# Nanobody substitutions against an MmcQ-like protein

The target is an MmcQ-like protein from Actinomycetota.

Target sequence: MTRDLLVQICLEQPEAIEDFPFGEHVSVFKVGGKMFALLPFGSDVVSVTVKCDPGKAESLRQKYSAVRASNFHKKHWNRVFLDGSIPLKEIQEWIEDSYDLVVDNLPKTLRSRLQQEIRDLGD

Starting nanobody (VHH), numbered sequentially along the chain: QVQLVESGGGLVQAGASLRLSCAASGSGLNSDFSRFGWYRQAPGKQRELVAAIFFLSGDTNYADSVKGRFTISRDRAKNMVYLQMNSLKPEDTAVYYCNFKVLTDDGPKSSWGQGTQVTVSS

Here is the predicted structure of the unmutated complex.
């Protein structure tokens, strides 16, 4: 149930796609060919790994025991455990922030089109 | 860069056991989104996944043909990966390869060992 909601949040982002580089062991969500969220299968506790500015990433890890560094990229990625200690709305905002960070670093033409699409959805 | 060296192959009779070892060295071995796998390739056949062990969950996967007979395990302190092969059959005859797969920003990357021959006589 909670996993399916996170999948929905990820796929609602403009032009997001889901990929399975290890089959049914992790979902990878991409925009413009770049990852913005990773969602493992089969864990007792659902977790999502998201991109975050390094300073904010460190602050969140100090604030929440359910937020841990990912050995993937410690300065740029956090792993967030959905153990009930963090409201889902806040985790959703972090997924959206990760998506925006990835879009901000895409090539200019694709970045500009996606940023316009995001603004249009906000209407 | 990851380097993998397999050992433990050989010639055995049907019903015997073997234990394959894979010594891993290099950077990135403890990445959250990585896994070790054992593959095998018999003459004239495509390379197939036999067993995998994932870093983050510790979960294991097995090909149907080896389920209940083979066990993959990992010693994280020693960077060793093992394949315990019990109740060996002539159909298990193949070159066995250790594989490490990791996600990067540019997609998944694989490293392969040189392979070790396993031959099971009837």
């Amino acid at each position: 149930m909670t996993r399916d909601l996170l999948v929905q949040i990820c796929l609602e982002q403009p032009e997001a796609i889901e990929d399975f580089p290890f089959g049914e062991h992790v979902s990878v969500f991409k925009v413009g060919g770049k990852m913005f969220a990773l969602l493992p299968f089969g864990s007792d506790v659902v977790s999502v790994t998201v991109k975050c500015d390094p300073g904010k990433a460190e602050s969140l890890r100090q604030k929440y025991s359910a937020v841990r560094a990912s050995n993937f990229h410690k300065k740029h990625w956090n792993r967030v455990f959905l153990d009930g200690s963090i409201p889902l709305k806040e985790i959703q905002e972090w997924i959206e922030d990760s998506y925006d960070l990835v879009v901000d670093n895409l090539p200019k033409t694709l970045r500009s089109r996606l940023q316009q699409e995001i603004r249009d959805l906000g209407d | 860069q990851v380097q993998l060296v397999e050992s433990g192959g050989g010639l055995v009779q049907a019903g015997a056991s073997l234990r394959l070892s894979c010594a891993a060295s290099g950077s990135g071995l403890n990445s959250d989104f990585s896994r070790f796998g054992w593959y095998r390739q018999a003459p004239g056949k495509q390379r197939e996944l036999v067993a995998a062990i994932f870093f983050l969950s510790g979960d294991t996967n097995y090909a149907d043909s080896v389920k209940g007979r083979f066990t993959i395990s990992r010693d994280r302190a020693k960077n060793m990966v093992y394949l315990q092969m019990n109740s060996l059959k002539p159909e298990d005859t193949a070159v066995y390869y250790c594989n490490f797969k990791v996600l990067t920003d540019d997609g998944p990357k694989s490293s392969w060992g040189q392979g070790t021959q396993v031959t099971v006589s009837s």

Every structure and outcome here is a prediction, and none rests on a binding measurement.

## 1. Ser34→Leu

The Ser34→Leu mutant scored below the starting design, which remained the running best. Ser34, in the binder's CDR1, had only grazed target Phe22. Leucine might have extended that contact, but the mutant could not be placed confidently on the target, suggesting little room for a larger side chain.

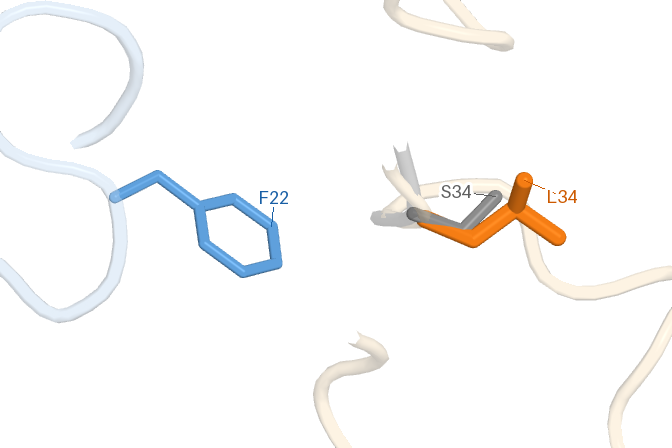
Ser34→Leu beside target Phe22, with the old side chain in gray, the new one in orange and target residues in blue. Throughout, dashed lines are the polar contacts of just the one model drawn; some don't hold up in repeat predictions, and the text doesn't count them.

## 2. Ser34→Asn + Asp59→Asn + Leu103→Gly

Ser34→Asn + Asp59→Asn + Leu103→Gly scored far below the running best, and no reliable pose emerged. Leu103 in CDR3 had rested against target Pro21, Phe22 and Phe72, a nonpolar surface that glycine has no side chain to cover. Position 34 was again enlarged, while Asp59 in CDR2 had no stable contact to lose. The lost leucine was a plausible cause, though it was not isolated.

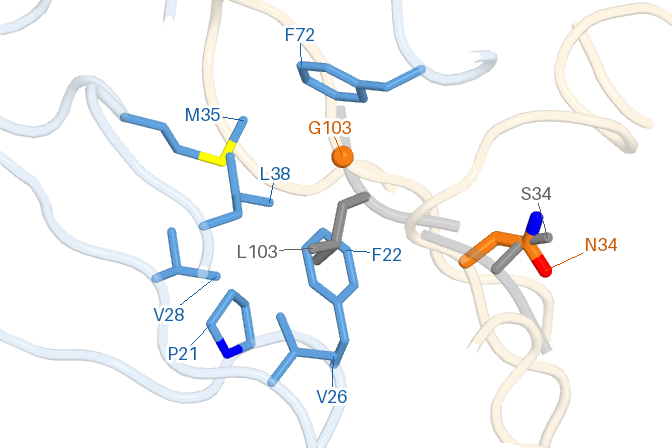
Leu103→Gly and Ser34→Asn, with target residues including Pro21, Phe22 and Phe72.

## 3. Phe33→Thr

With Phe33→Thr, the design scored below the running best. The CDR1 phenylalanine had occupied a largely hydrophobic patch formed by target Val26, Leu38, Pro40, Thr49 and Phe72. Threonine is probably too short and polar to span that patch, and the mutant's placement became uncertain.

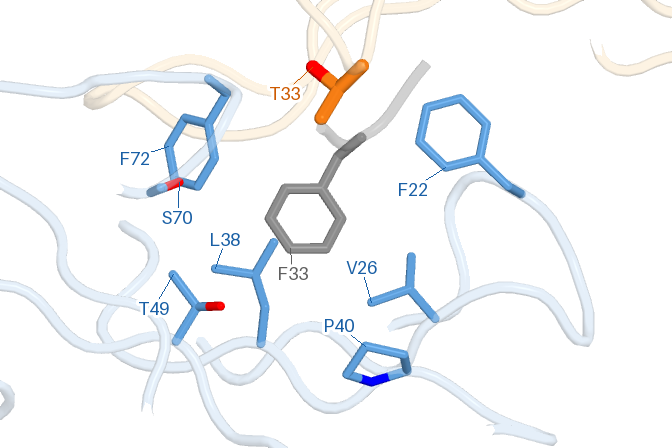
Phe33→Thr among target residues including Val26, Leu38, Pro40, Thr49 and Phe72.

## 4. Leu56→Ala

Leu56→Ala scored about level with the running best and was not kept. Leu56 in CDR2 had leaned on target Arg79, whereas alanine made no lasting contact. That packing apparently contributed little.

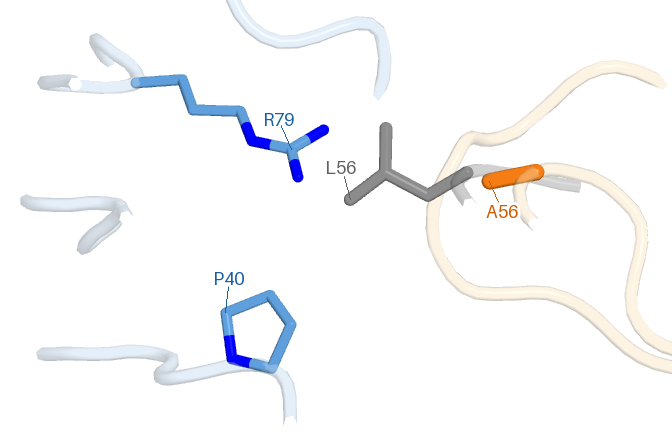
Leu56→Ala near target Pro40 and Arg79.

## 5. Lys101→Leu + Asp106→Phe

The mutant carrying Lys101→Leu + Asp106→Phe scored below the running best. In CDR3, Lys101 had packed against target Phe22 and hydrogen-bonded to the backbone of target Pro21, while Asp106 had formed a salt bridge with target Lys34. Neither nonpolar side chain can supply such polar interactions. The pose was uncertain, and either substitution could have been responsible.

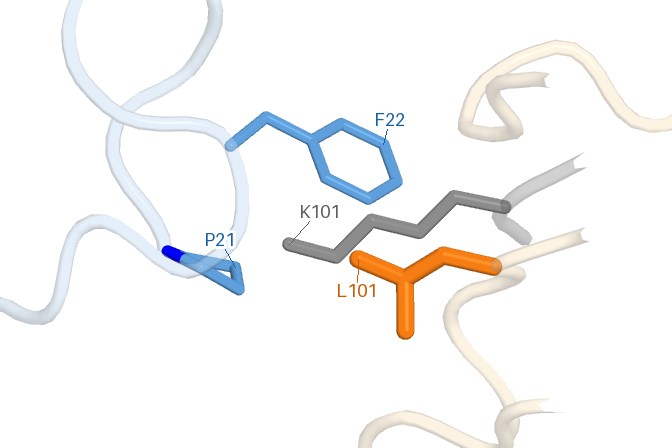
Lys101→Leu next to target Pro21 and Phe22.

## 6. Ser31→Asn + Phe54→Arg + Phe55→Asn

Together, Ser31→Asn + Phe54→Arg + Phe55→Asn scored far below the running best, with no dependable pose. Phe54 in CDR2 had packed against the rings of target Phe22 and His25. Ser31 in CDR1 had merely brushed target Asn71 and Phe72, and Phe55 had no consistent partner. Trading the engaged ring at 54 for a flexible, charged arginine seemed the likeliest cause, but was not tested alone.

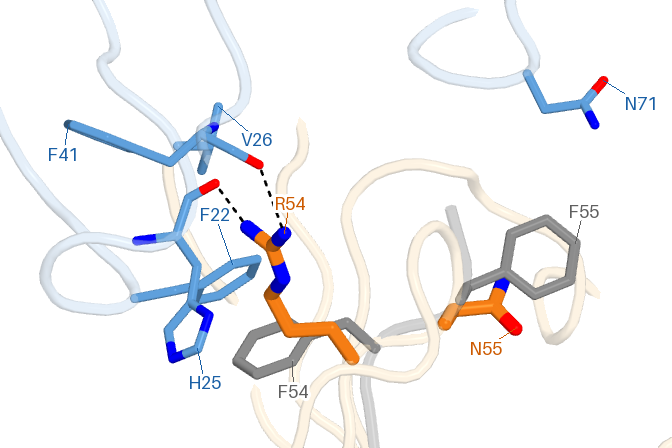
Phe54→Arg and Phe55→Asn, with target Phe22, His25, Val26, Phe41 and Asn71.

## 7. Asp32→Lys + Asp105→Tyr

Asp32→Lys + Asp105→Tyr also scored far below the running best. Asp32 in CDR1 had hydrogen-bonded to target Ser70 and the backbone of target Asn71. Lysine cannot accept hydrogen bonds as a carboxylate does, and it would bring positive charge near target Arg79. Asp105 in CDR3 had lightly touched a region including target Lys34, Phe72, His73 and Trp77, where tyrosine would add bulk and remove negative charge. With no trustworthy pose, both explanations remained inferences.

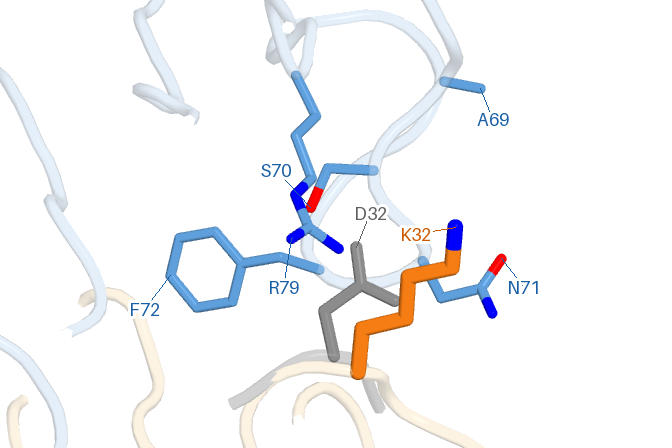
Asp32→Lys laid onto the earlier design's pose, near target Ser70, Asn71 and Arg79.

## 8. Ser34→Phe + Phe55→Tyr + Lys101→Val

The combination Ser34→Phe + Phe55→Tyr + Lys101→Val scored below the running best and could not be positioned with confidence. It put a bulky ring where serine had skimmed target Phe22, and shortened the lysine that had reached target Pro21 and Phe22. Position 55 had been unengaged. The result fitted a shortage of space at 34 or a need for length at 101, without distinguishing them.

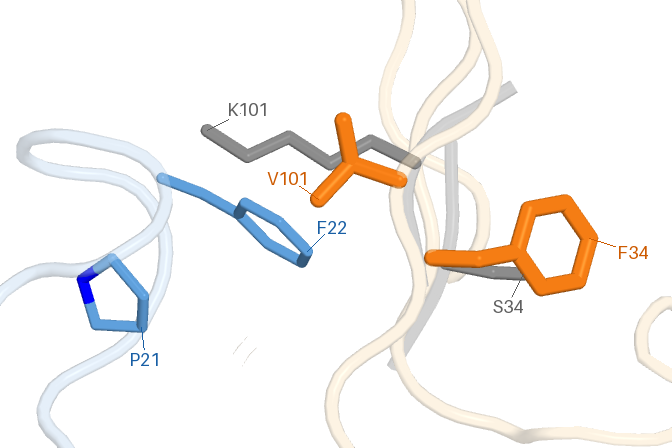
Lys101→Val and Ser34→Phe around target Pro21 and Phe22.

## 9. Leu56→Ile

Leu56→Ile scored on a par with the running best, which stayed in place. Like alanine, isoleucine gave up the contact with target Arg79 and found no steady replacement, further evidence that this CDR2 position was tolerant.

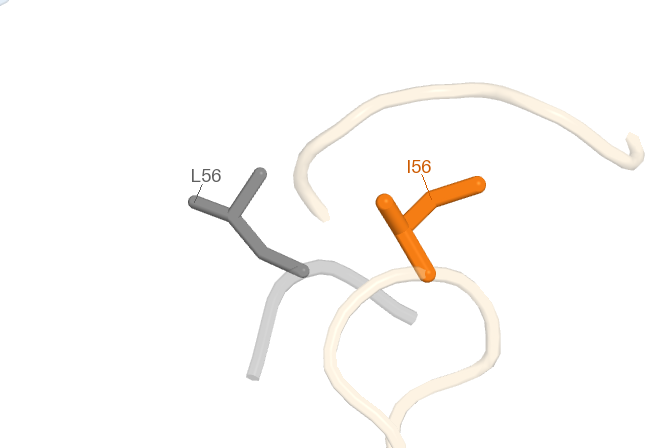
Leu56→Ile with the old binder laid onto the new pose and no target residue close enough to draw.

## 10. Phe55→Tyr

On its own, Phe55→Tyr scored about the same as the running best and was not adopted. Neither ring engaged the target consistently, so the added hydroxyl had no evident role. This pointed to the substitutions at 34 and 101 as the trouble in mutant 8.

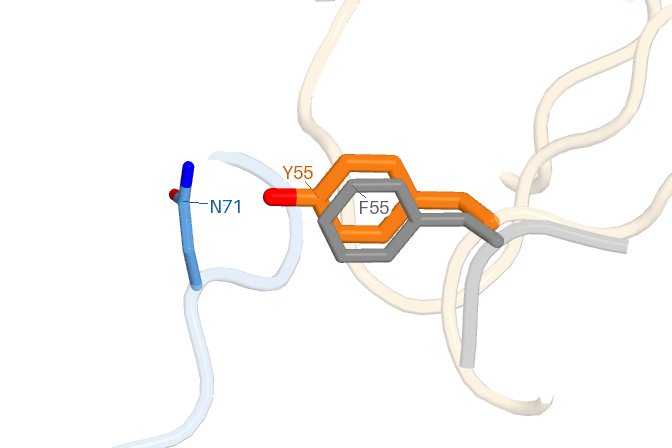
Phe55→Tyr with target Asn71.

## 11. Phe55→Ser

The Phe55→Ser mutant scored roughly even with the running best and was likewise set aside. Serine was as unengaged as phenylalanine had been. Elsewhere, binder Leu56 gained packing against target Pro40, while binder Asp32 lost its hydrogen bond to target Ser70. The ring at 55 appeared dispensable.

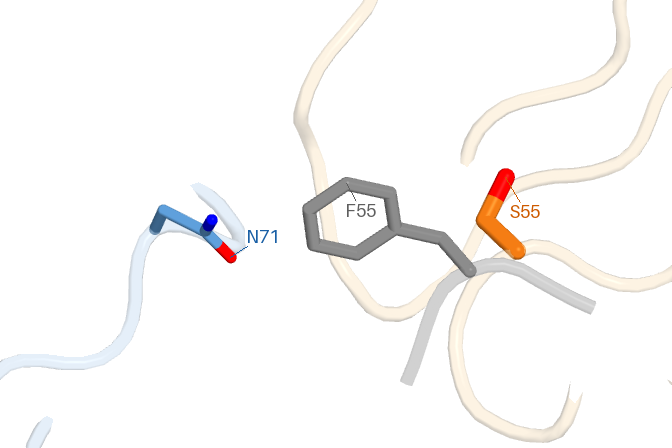
Phe55→Ser with target Asn71.

## 12. Leu103→Tyr

Leu103→Tyr scored below the running best and left the pose in doubt. Leucine had fitted against target Pro21, Phe22 and Phe72, and a longer, rigid ring with a polar tip may not settle into the same space. Taken with the glycine in mutant 2, this suggested a preference for a medium-sized aliphatic side chain.

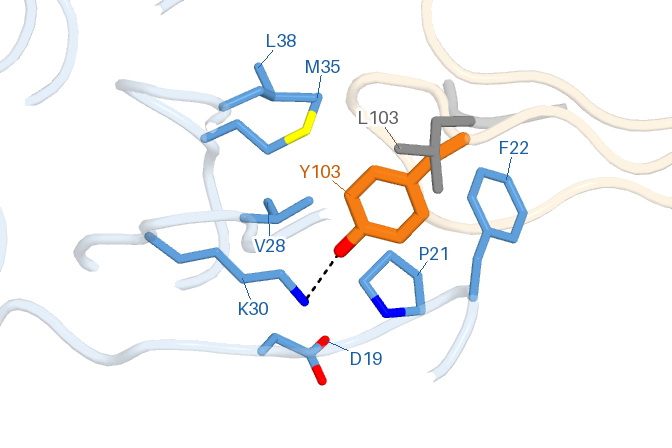
Leu103→Tyr among target residues including Pro21, Phe22, Val28, Lys30 and Met35.

## 13. Ser31→Arg + Arg35→Leu + Lys101→Pro

With Ser31→Arg + Arg35→Leu + Lys101→Pro, the mutant scored far below the running best. Arg35 in CDR1 and Lys101 in CDR3 had both packed against target Phe22, while Ser31 had only skirted target Asn71 and Phe72. Proline restricts the backbone and might have distorted CDR3, and arginine added bulk and charge at 31. No convincing pose resulted, and the loss could not be assigned to any one substitution.

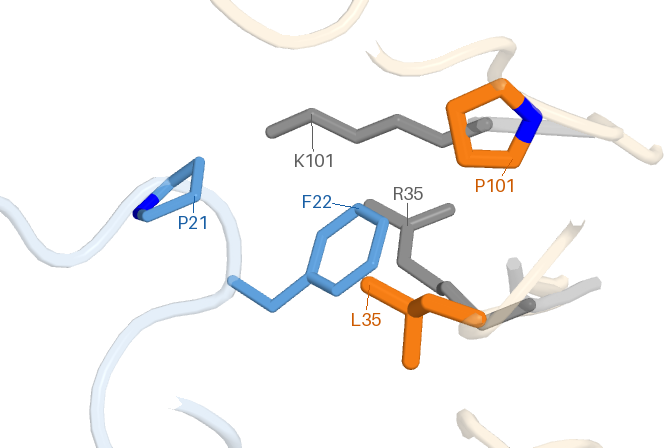
Arg35→Leu and Lys101→Pro laid onto the earlier design's pose, beside target Pro21 and Phe22.

## 14. Asp32→Glu + Ser57→Asn + Asp105→Glu

Asp32→Glu + Ser57→Asn + Asp105→Glu scored above the starting design and became the running best. Glu32 kept the hydrogen bond to target Ser70, bonded to target Asn71 through its own backbone, and added a salt bridge with target Arg79. In CDR2, Asn57 hydrogen-bonded to target Ser43, where serine had lacked a steady partner. Glu105 turned aspartate's glancing contacts into packing against target Phe72, His73 and Trp77, with a hydrogen bond to Trp77. Binder Leu56 also picked up target Pro40.

Glutamate has the charge of aspartate and one more methylene, so added reach plausibly helped at both acidic positions. All three substitutions were carried forward, their separate contributions unknown.

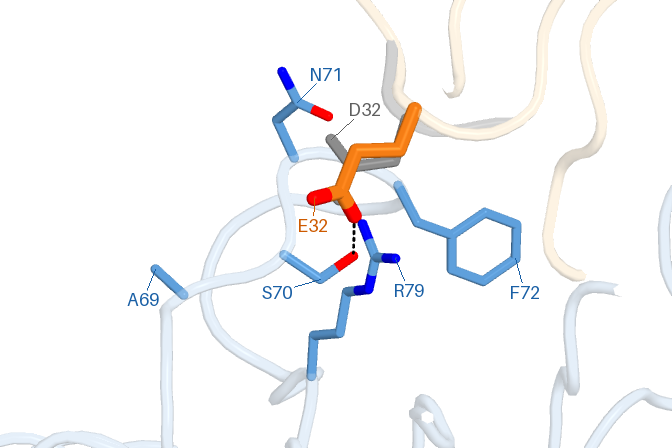
Asp32→Glu with target Ala69, Ser70, Asn71, Phe72 and Arg79.

## 15. Phe33→Tyr + Arg35→Leu

The Phe33→Tyr + Arg35→Leu mutant scored above the running best and replaced it. Tyr33 retained phenylalanine's packing against target Val26, Leu38, Pro40, Thr49 and Phe72, and added a hydrogen bond to Thr49. That polar residue in a nonpolar patch is a natural partner for a ring bearing a hydroxyl. Leu35 covered target His25 as well as Phe22, which arginine had already contacted.

Nearby, binder Phe54 reached target Val26, Asn57 hydrogen-bonded to the backbone of target Phe41, and Asn61 hydrogen-bonded to target His25. Binder Lys101 lost its bond to the backbone of target Pro21, so that bond was evidently not essential. Neither substitution could take sole credit, but leucine at 35, also present in mutant 13, proved acceptable in this setting.

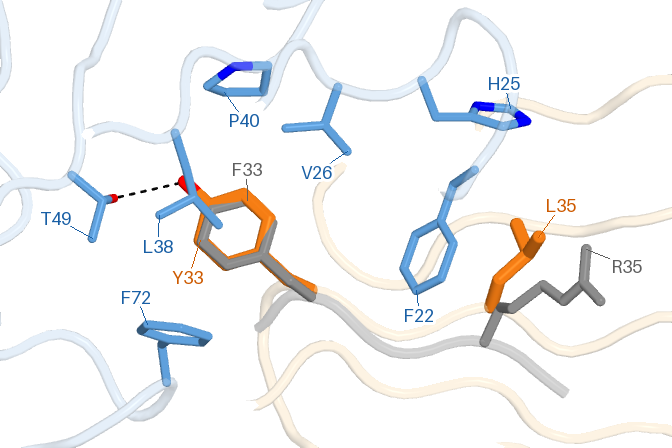
Phe33→Tyr and Arg35→Leu against target Phe22, His25, Val26, Leu38, Pro40, Thr49 and Phe72.

## 16. Tyr33→Met + Leu103→Tyr

Tyr33→Met + Leu103→Tyr scored far below the running best. Met33 still touched target Val26, Leu38 and Phe72 and gained Phe22, but lost Pro40 and Thr49, including the hydrogen bond. Tyr103 kept target Pro21 and Phe22 and exchanged Phe72 for Val28, Met35 and a hydrogen bond to Lys30. Binder Asn61 lost its bond to target His25, and Glu105 its packing against target Phe72.

The new contacts apparently did not compensate for the old. Since tyrosine at 103 had already been unfavorable alone, methionine's share of the drop was unclear.

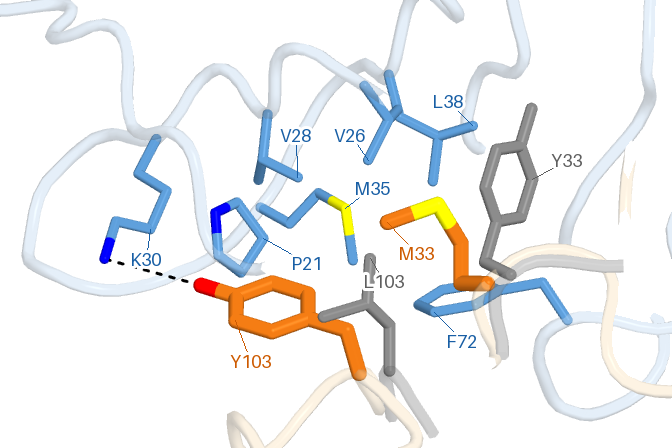
Tyr33→Met and Leu103→Tyr, with target Pro21, Val26, Val28, Lys30, Met35, Leu38 and Phe72.

## 17. Asp59→Ser

Asp59→Ser scored above the running best and was kept. In that design, Asp59 in CDR2 had made only faint contact with target His25, Phe41 and Gly42. Ser59 formed a hydrogen bond to His25, and the bond between binder Asn57 and target Ser43 reappeared. A small neutral hydroxyl probably suited this spot better than a carboxylate, which is costly to strip of water without a good partner.

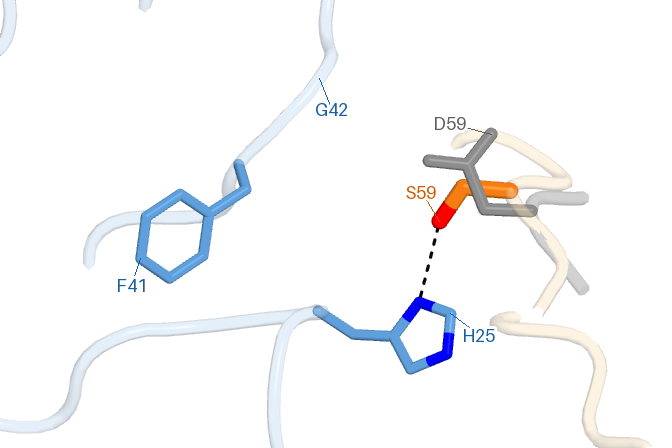
Asp59→Ser near target His25, Phe41 and Gly42.

## The overall best design

Mutant 17 was the overall best, scoring far above the starting design with a confidently predicted interface. It carried Asp32→Glu + Phe33→Tyr + Arg35→Leu + Ser57→Asn + Asp59→Ser + Asp105→Glu.

Its sequence: QVQLVESGGGLVQAGASLRLSCAASGSGLNSEYSLFGWYRQAPGKQRELVAAIFFLNGSTNYADSVKGRFTISRDRAKNMVYLQMNSLKPEDTAVYYCNFKVLTEDGPKSSWGQGTQVTVSS

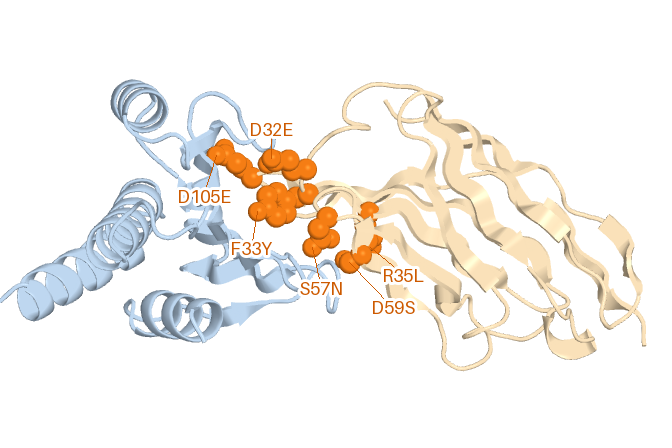
The final complex, with the target in pale blue, the binder in pale orange and side chains that differ from the start as orange spheres.

## What the target wants from a binder

The predictions favored a nonpolar core. Binder position 33 suited an aromatic ring against target Val26, Leu38 and Phe72, with tyrosine also hydrogen-bonding to Thr49. The loop carrying target Pro21, Phe22 and His25 was covered by binder Leu35, Phe54, Lys101 and Leu103. A medium aliphatic side chain was preferred at 103. The case for Phe54 and Lys101 was less direct, because they were only replaced alongside other substitutions.

Around that core, the models favored polar side chains long enough to meet specific partners. Acidic residues served at binder positions 32 (target Ser70 and Arg79), 105 (target Trp77) and 106 (target Lys34). Neutral hydrogen-bonding residues served in CDR2, with Asn57 meeting target Ser43 and the Phe41 backbone, and Ser59 and Asn61 meeting target His25. The backbone of binder residues 30 and 32 held target Asn71. Positions 55 and 56 tolerated every single substitution tried.

The predictions argued against enlarging binder Ser34, shrinking the ring at 33 to threonine, or placing tyrosine at 103. More tentatively, since the evidence came from combined substitutions, they disfavored glycine at 103, arginine at 54, proline at 101, larger residues at 31, and loss of the negative charge at 32, 105 or 106.